# Antibody substitutions against a bacterial hexapeptide-repeat transferase

Target sequence: MKKSVLTGPDNYFSLYDHCYTDTDKPIIIQGAYKLNNNGHDEMIIGEGSWIGTHCAIIGDVHIGKHCVVAANSVVTKDIPDYCVVAGAPAKIIKKYDFETKEWIRNK

Starting Fv, with heavy (HC) and light (LC) chains each numbered sequentially: VH: QVQLVQSGAEVKKPGASVKVSCKASGYTSTDYNIHWVRQAPGQRLEWMGWILIKSGIARYSQKFQDRVTITRDTSTTTAYMELSSLRSEDTAVYYCALPPASSSITALAIWGQGTMVTVSS VL: DIVMTQSPDSLAVSLGERATINCKSSQSLDYGGILDDFLAWYQQKPGQPPNLLIYWASNRLSGVPDRFSGSGSGTDFTLTISSLQAEDVAVYYCHQEGGWPLTFGGGTKVEIK

Folding the sequences together gives this model.
């Protein structure tokens, strides 16, 4: 139940075939092959997440809620809720701090 | 610590191909990407593409997509850039580069020494 | 492609004085304020590979002298050398990672007046 996931153009998604968790993806996924890097049976992109332009989301990745994947990133590992990631391979560069209500740079 | 050492200079004729190597040393993991960047004499730097060392996934600038192939050999920690159908305007220094290891910085902090490729008839 | 336009093409600055280099992108490099602008500055001396100075518009790489600072956001970026030293004679390039493909500016040659 992903209400809104924003994606830029030219993204590549390669997913893990589903085993039973059916259809909780808010965007069209084309062409899938099995990669088991995270111990899941599917790819999930959480509600409210924003995928930048020209990203690649590879394998059985769970991207949490309200994440931002910066342009040109390659995501191969799970991302917790409320994280900003960048790079290839993508690494967490910011996390949301609920006490200060700010995105805090991850070192 | 982390170093990139490239293969030596090459002289090629138009229409040939060139394959430049870039050996990485001092890394503790394979979880990084290597970029290829060229610079013609007196010109700006020009990004060509990258490869993820672990997976072998490569992405290319559209300008070079039809002529460039970036590969790697994990056993020797070496990346390769092959440019085909060479023209005189491909005369340039070719660099490999990567972001700092064990960091979230994406900018290119580590560069190879460069490989001069000269295309002349 | 995102075109990176640097100005000036060259400048001459007296030792100890301020050098200012501008870089303008044809598209905004921000992510609505959530992300740092993915802009870097490189220094290149003759016969050498580029040397990273600034990443994410304003962050100085460890080991880079304090006289180098980056500023700006969106489409307009500046590299400032607060007190030019002899070893700062080089060509400086901006570079963006906010779009595809990654692109460099045309360079700015800094010389001593």
């Amino acid at each position: 139940m992903k209400k809104s996931v924003l994606t830029g153009p030219d993204n590549y998604f390669s997913l893990y075939d589903h085993c039973y968790t059916d259809t909780d993806k808010p965007i069209i996924i084309q062409g899938a092959y099995k990669l088991n890097n995270n111990g899941h049976d599917e790819m999930i992109i959480g509600e409210g997440s924003w995928i930048g332009t020209h990203c690649a989301i590879i394998g059985d990745v769970h991207i949490g809620k309200h994440c931002v994947v910066a342009a040109n990133s390659v995501v191969t590992k799970d991302i917790p809720d409320y994280c900003v990631v960048a790079g290839a391979p993508a690494k967490i560069i910011k996390k949301y701090d609920f006490e200060t209500k700010e995105w805090i740079r991850n070192k | 610590q982390v170093q990139l050492v490239q293969s030596g200079a090459e002289v090629k004729k138009p229409g040939a191909s060139v394959k430049v190597s870039c050996k990485a040393s001092g890394y503790t993991s394979t979880d990084y990407n290597i970029h290829w960047v060229r610079q013609a004499p007196g010109q700006r730097l020009e990004w060509m593409g990258w490869i993820l060392i672990k997976s072998g996934i490569a992405r290319y600038s559209q300008k070079f997509q039809d002529r460039v192939t970036i590969t790697r050999d994990t056993s020797t920690t070496t990346a390769y850039m092959e440019l085909s159908s060479l023209r005189s305007e491909d005369t340039a220094v070719y660099y490999c580069a990567l972001p700092p290891a064990s960091s979230s910085i994406t900018a290119l902090a580590i560069w190879g020494q460069g490989t001069m490729v000269t295309v002349s008839s | 492609d995102i075109v990176m336009t640097q100005s000036p093409d060259s400048l001459a600055v007296s030792l100890g004085e301020r050098a200012t280099i501008n870089c303008k992108s044809s598209q905004s490099l921000d992510y609505g304020g959530i992300l740092d602008d993915f802009l870097a500055w490189y220094q290149q001396k003759p016969g050498q590979p580029p040397n990273l100075l600034i990443y994410w518009a304003s962050n100085r790489l460890s080991g880079v002298p304090d006289r180098f600072s980056g500023s700006g956001s969106g489409t307009d970026f500046t590299l400032t050398i607060s007190s030019l030293q002899a070893e700062d004679v080089a060509v400086y390039y901006c570079h963006q990672e906010g779009g595809w493909p990654l692109t460099f500016g045309g360079g700015t040659k800094v010389e001593i007046k």

Nothing here has been assayed; all structures and effects on binding are model predictions.

## 1. HC N33D + LC F38L

Predicted binding after HC N33D + LC F38L is weaker than for the starting Fv, the first reference. HC N33 originally rests against target A88, and LC F38 covers target A70 and A86. The variant cannot be placed reliably, perhaps because a new charge and a smaller side chain suit these nonpolar patches poorly.

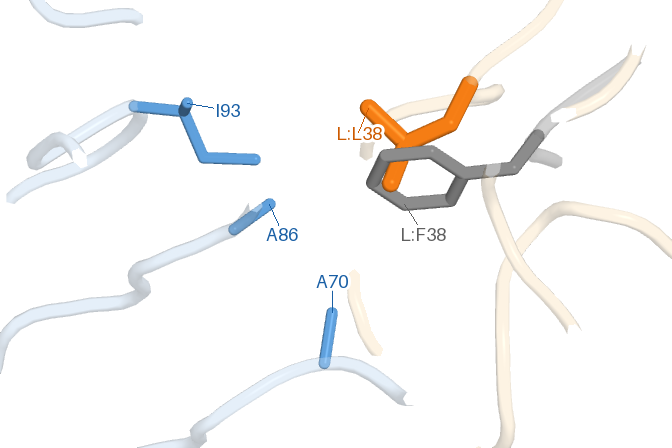
LC F38L near target A70, A86 and I93, with the old side chain gray, the new one orange and target residues blue. Only one of the repeated predictions is pictured each time, with dashes for its possible hydrogen bonds; some don't hold up in repeat predictions, and the text doesn't count them.

## 2. HC S104E + LC E97T

HC S104E + LC E97T is a probable wash in the model. HC 104 gives up a hydrogen bond to the target K107 backbone and only grazes target K91 and I93. LC 97 still bonds to target N72 through its backbone, which threonine can also supply.

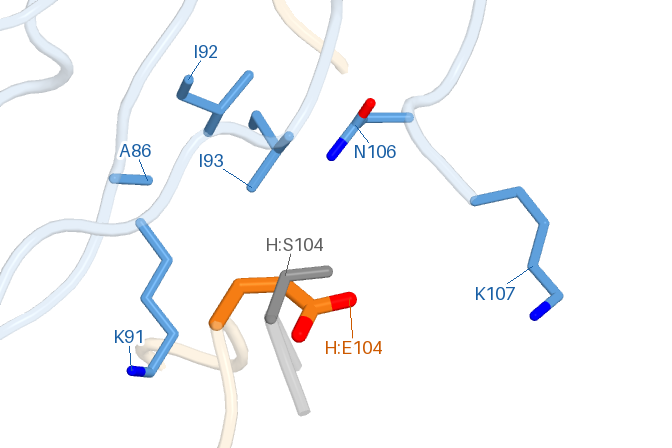
HC S104E near target K91, I93 and K107.

## 3. HC S103T + HC S104Q

The HC S103T + HC S104Q variant is predicted to bind about as tightly as the reference. HC T103 retains the backbone bond to target K91. HC Q104 trades the target K107 bond for one to the target N106 backbone and leans on target I93, while HC T106 leaves target A86. These exchanges appear to balance.

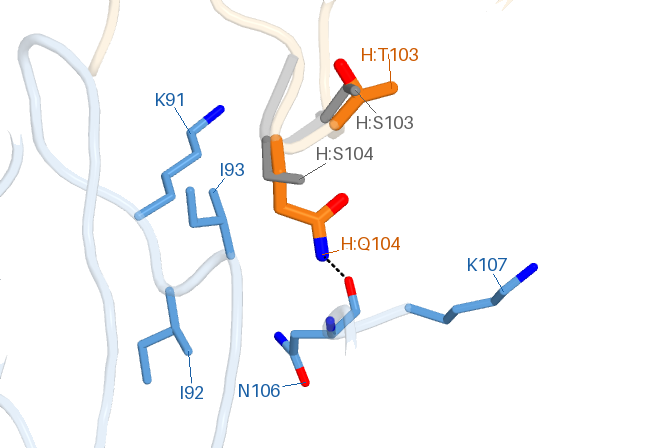
HC S103T and HC S104Q near target K91, I93 and N106.

## 4. LC Y31S + LC N59F + LC G98W

With LC Y31S + LC N59F + LC G98W, the modelled grip loosens, and no dependable pose emerges. Serine removes a tyrosine that lies against target W50 and bonds to the target A71 backbone. The new rings replace residues that only skim the target, LC N59 at R105 and LC G98 at A71 and N72. Either lost aromatic contact or crowding could be responsible.

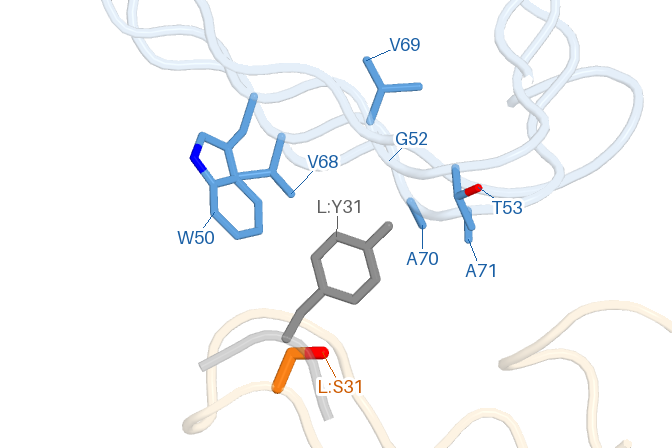
LC Y31S near target W50, A70 and A71.

## 5. HC T106W + LC N59T + LC L102I

Against the reference, HC T106W + LC N59T + LC L102I lowers predicted affinity and leaves the pose uncertain. HC T106 originally sits against target A86, where tryptophan may be too bulky. The LC positions make only glancing contact with target R105 and N72.

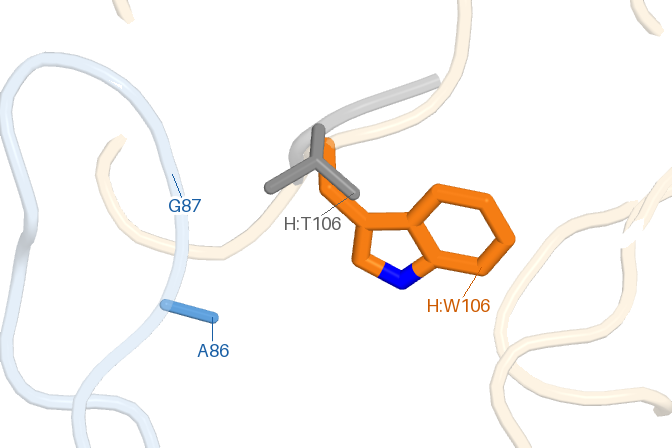
HC T106W near target A86 and G87.

## 6. LC D36K + LC E97S

The computed call for LC D36K + LC E97S is a large loss, with no reliable pose. LC D36 forms salt bridges with target K94 and R105, so lysine probably turns attraction into repulsion. LC E97S is the less likely cause, since that position bonds through its backbone and has tolerated threonine.

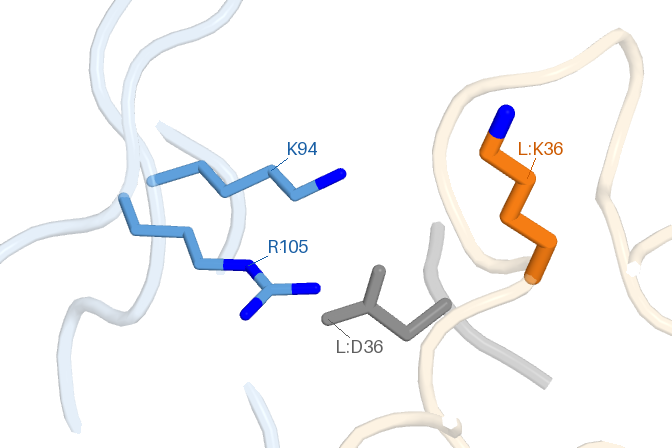
LC D36K near target K94 and R105.

## 7. HC L52Y + LC N59T

Predicted binding improves after HC L52Y + LC N59T, and this variant becomes the reference. HC Y52 keeps the leucine's contacts with target V74 and P89 and extends to target T76 and A88. Nearby, HC I57 gains target Y12, and HC R59 moves its backbone partner from target H54 to C55. LC T59 has no lasting contact here, so the tyrosine's broader coverage is the likelier explanation, though it is not tested alone.

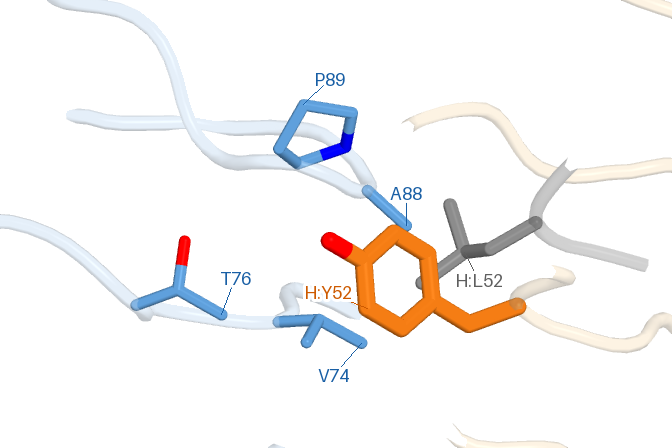
HC L52Y near target V74, T76, A88 and P89.

## 8. HC S55D + LC L35F

HC S55D + LC L35F is a probable impairment in the model. LC F35 reaches target V68, A70 and V84, whereas the reference leucine engages A70. HC 55 still brushes target I58 but no longer target D17. The contacts do not explain the decline, though an acid may be unwelcome in this neighborhood.

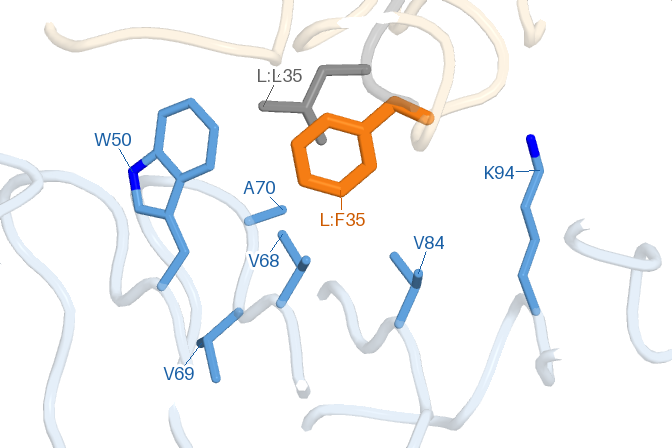
LC L35F near target V68, A70 and V84.

## 9. HC N33L + LC G32D

The HC N33L + LC G32D variant is predicted to bind more tightly and becomes the reference. HC 33 expands from target A88 to V74 and P89 as well, a nonpolar patch that plausibly suits leucine. HC D31 gains a hydrogen bond to target T76 and a salt bridge to target K77, and HC H35 bonds to the target A88 backbone, while HC W50 and Y52 give up some packing. LC 32 makes no steady contact before or after, so its contribution is unclear.

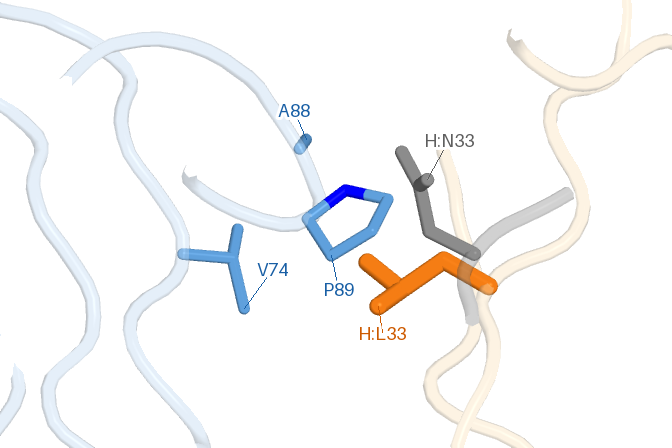
HC N33L near target V74, A88 and P89, with the old binder overlaid on the new pose.

## 10. HC L33F + HC P99K

With HC L33F + HC P99K, the modelled grip loosens sharply. HC F33 touches the same residues as leucine, while HC 99 shifts from target P89 to A88. HC D31 loses its bond to target T76, and HC T106 leaves target A86 and G87. Extra bulk, a charge against a nonpolar surface or the loss of proline's rigidity may disturb the fit.

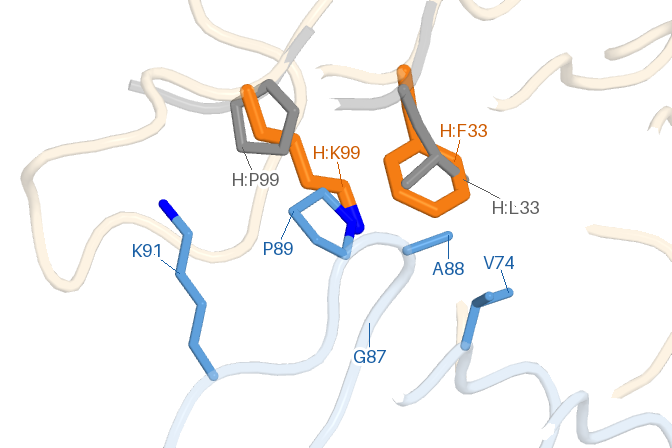
HC L33F and HC P99K near target V74, A88 and P89.

## 11. HC S104D + HC L108F + LC D37M

Relative to the reference, HC S104D + HC L108F + LC D37M raises predicted affinity, and all three substitutions carry forward. The contacts offer no clear reason. HC D104 loses the target K107 bond and merely skirts target K91, I92, I93, R105 and N106. Neither HC 108 nor LC 37 holds a steady contact, and LC D36 loses its bridge to target R105. Aspartate might complement the nearby positive charges, but the earlier glutamate variant shows no gain; indirect effects on loop shape are also possible.

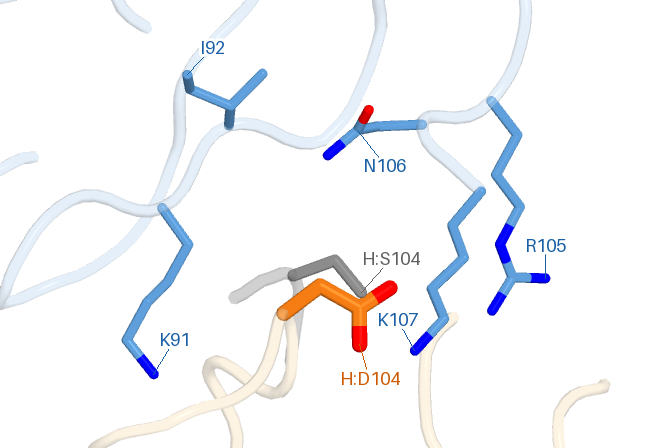
HC S104D near target K91, R105 and K107.

## 12. HC R59A + LC E97A

The computed call for HC R59A + LC E97A is a loss, and the reference stays. HC R59, by now hydrogen-bonded to target S14, becomes an alanine with no lasting contact. LC A97 preserves the backbone bond to target N72, which points to the missing arginine as the likelier cause.

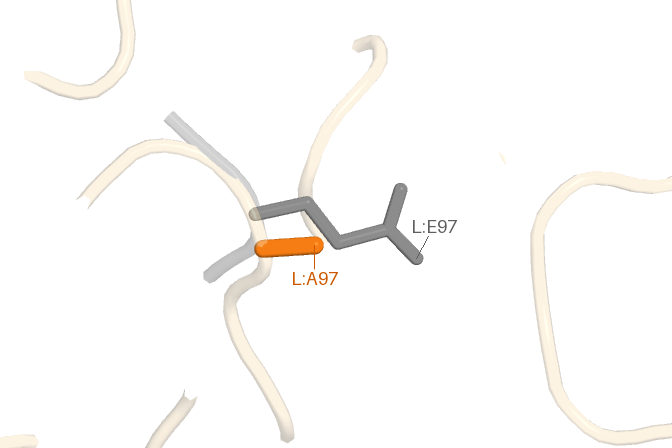
LC E97A, with no target residue close enough to draw.

## 13. HC S55E + LC L102F

Predicted binding weakens after HC S55E + LC L102F. HC 55 still lies against target L35 and LC 102 against target N72, but neighboring HC K54 loses its contact with target L35. This is another decline involving an acid at HC 55, which may suit that nonpolar neighbor poorly, although neither acid is tested alone.

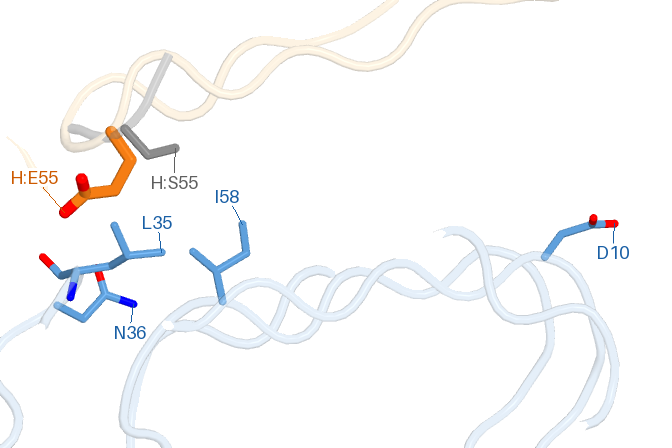
HC S55E near target D10, L35 and I58.

## 14. HC D104P + LC G99I

HC D104P + LC G99I is a probable impairment in the model. HC 104 remains in loose contact with the target. LC G99 and LC E97 both lose their backbone bonds to target N72, although LC G98 gains one. Glycine may allow a loop shape that branched isoleucine resists.

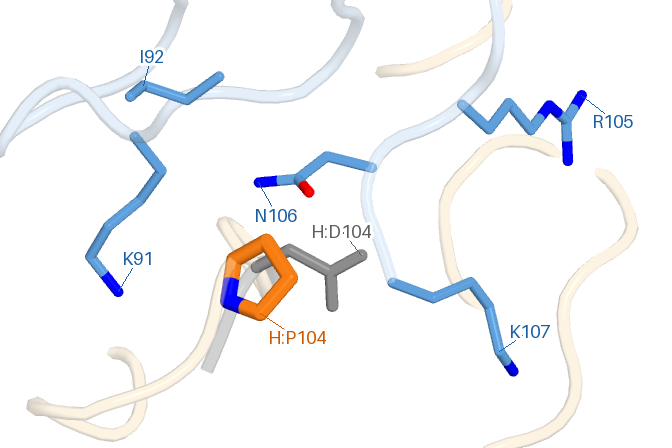
HC D104P near target K91, I92 and K107.

## 15. HC R59K + LC Y31H + LC L102V

The HC R59K + LC Y31H + LC L102V variant is expected to bind about as tightly as the reference, which is retained. HC K59 exchanges the target S14 bond for packing against target H54, LC H31 stays against target W50, and LC V102 only grazes target N72. Keeping a long basic side chain and an aromatic ring may preserve what alanine and serine could not.

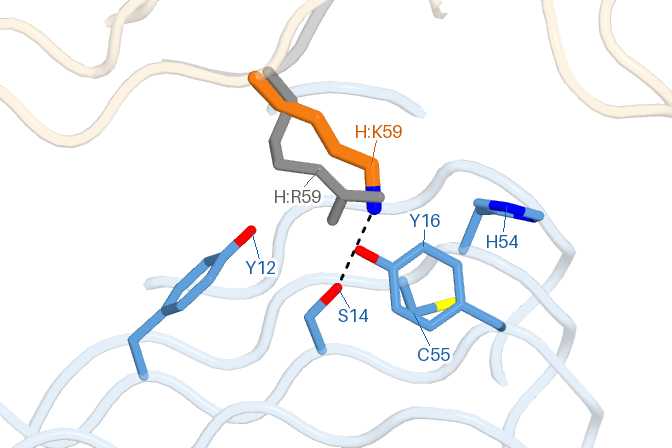
HC R59K near target S14 and H54.

## 16. HC H35R + HC Y52T + HC P100E

With HC H35R + HC Y52T + HC P100E, the modelled grip loosens greatly. HC R35 lacks histidine's bond to the target A88 backbone. HC Y52 has come to bond with target N37 and lie against target I58 and T76, whereas the shorter threonine just brushes target I58 and V74. HC E100 keeps the backbone bond to target K91, so the other two substitutions offer the more visible explanation.

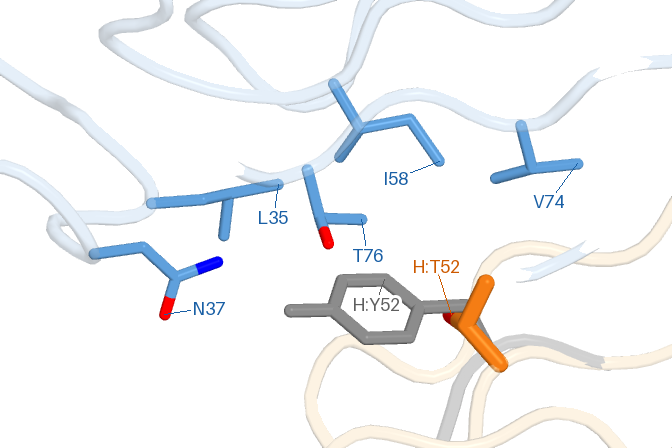
HC Y52T near target N37, I58, V74 and T76.

## The final design

Variant 11 is the best overall, with a confidently modelled interface and far better predicted binding than the start. It carries HC N33L + HC L52Y + HC S104D + HC L108F + LC G32D + LC D37M + LC N59T.

Final sequence: VH: QVQLVQSGAEVKKPGASVKVSCKASGYTSTDYLIHWVRQAPGQRLEWMGWIYIKSGIARYSQKFQDRVTITRDTSTTTAYMELSSLRSEDTAVYYCALPPASSDITAFAIWGQGTMVTVSS VL: DIVMTQSPDSLAVSLGERATINCKSSQSLDYDGILDMFLAWYQQKPGQPPNLLIYWASTRLSGVPDRFSGSGSGTDFTLTISSLQAEDVAVYYCHQEGGWPLTFGGGTKVEIK

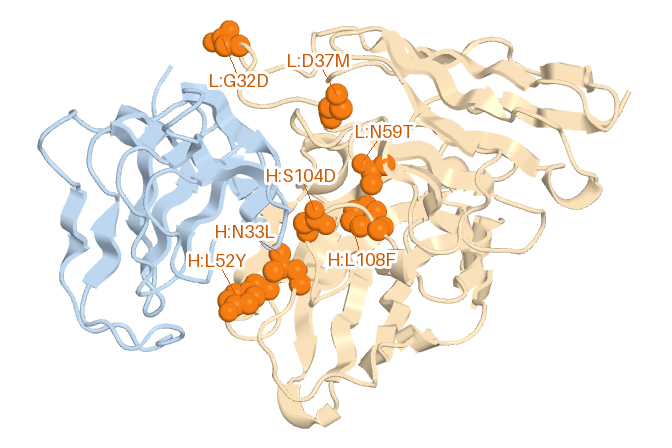
The final complex, with the target pale blue, the binder pale orange and substituted side chains as orange spheres.

## What the target wants

Because every variant combines substitutions, preferences at single positions are inferences. On HC, the predictions favor leucine at 33 against target V74, A88 and P89, tyrosine at 52 reaching target N37, I58 and T76, histidine at 35 for the target A88 backbone, and a long basic residue at 59. HC W50 and I57 add nonpolar coverage, HC D31 pairs with target K77, and the CDR-H3 backbone holds target K91.

On LC, they favor an aromatic ring at 31 against target W50, leucine at 35 and phenylalanine at 38 around target A70, aspartate at 36 opposite target K94, and glycine at 99 beside target N72. HC 104 and LC 97 appear comparatively tolerant.

The predictions argue against a positive charge at LC 36, acids at HC 33 or 55, a short side chain at HC 52 or 59, and extra bulk at HC 33, HC 106 or LC 99.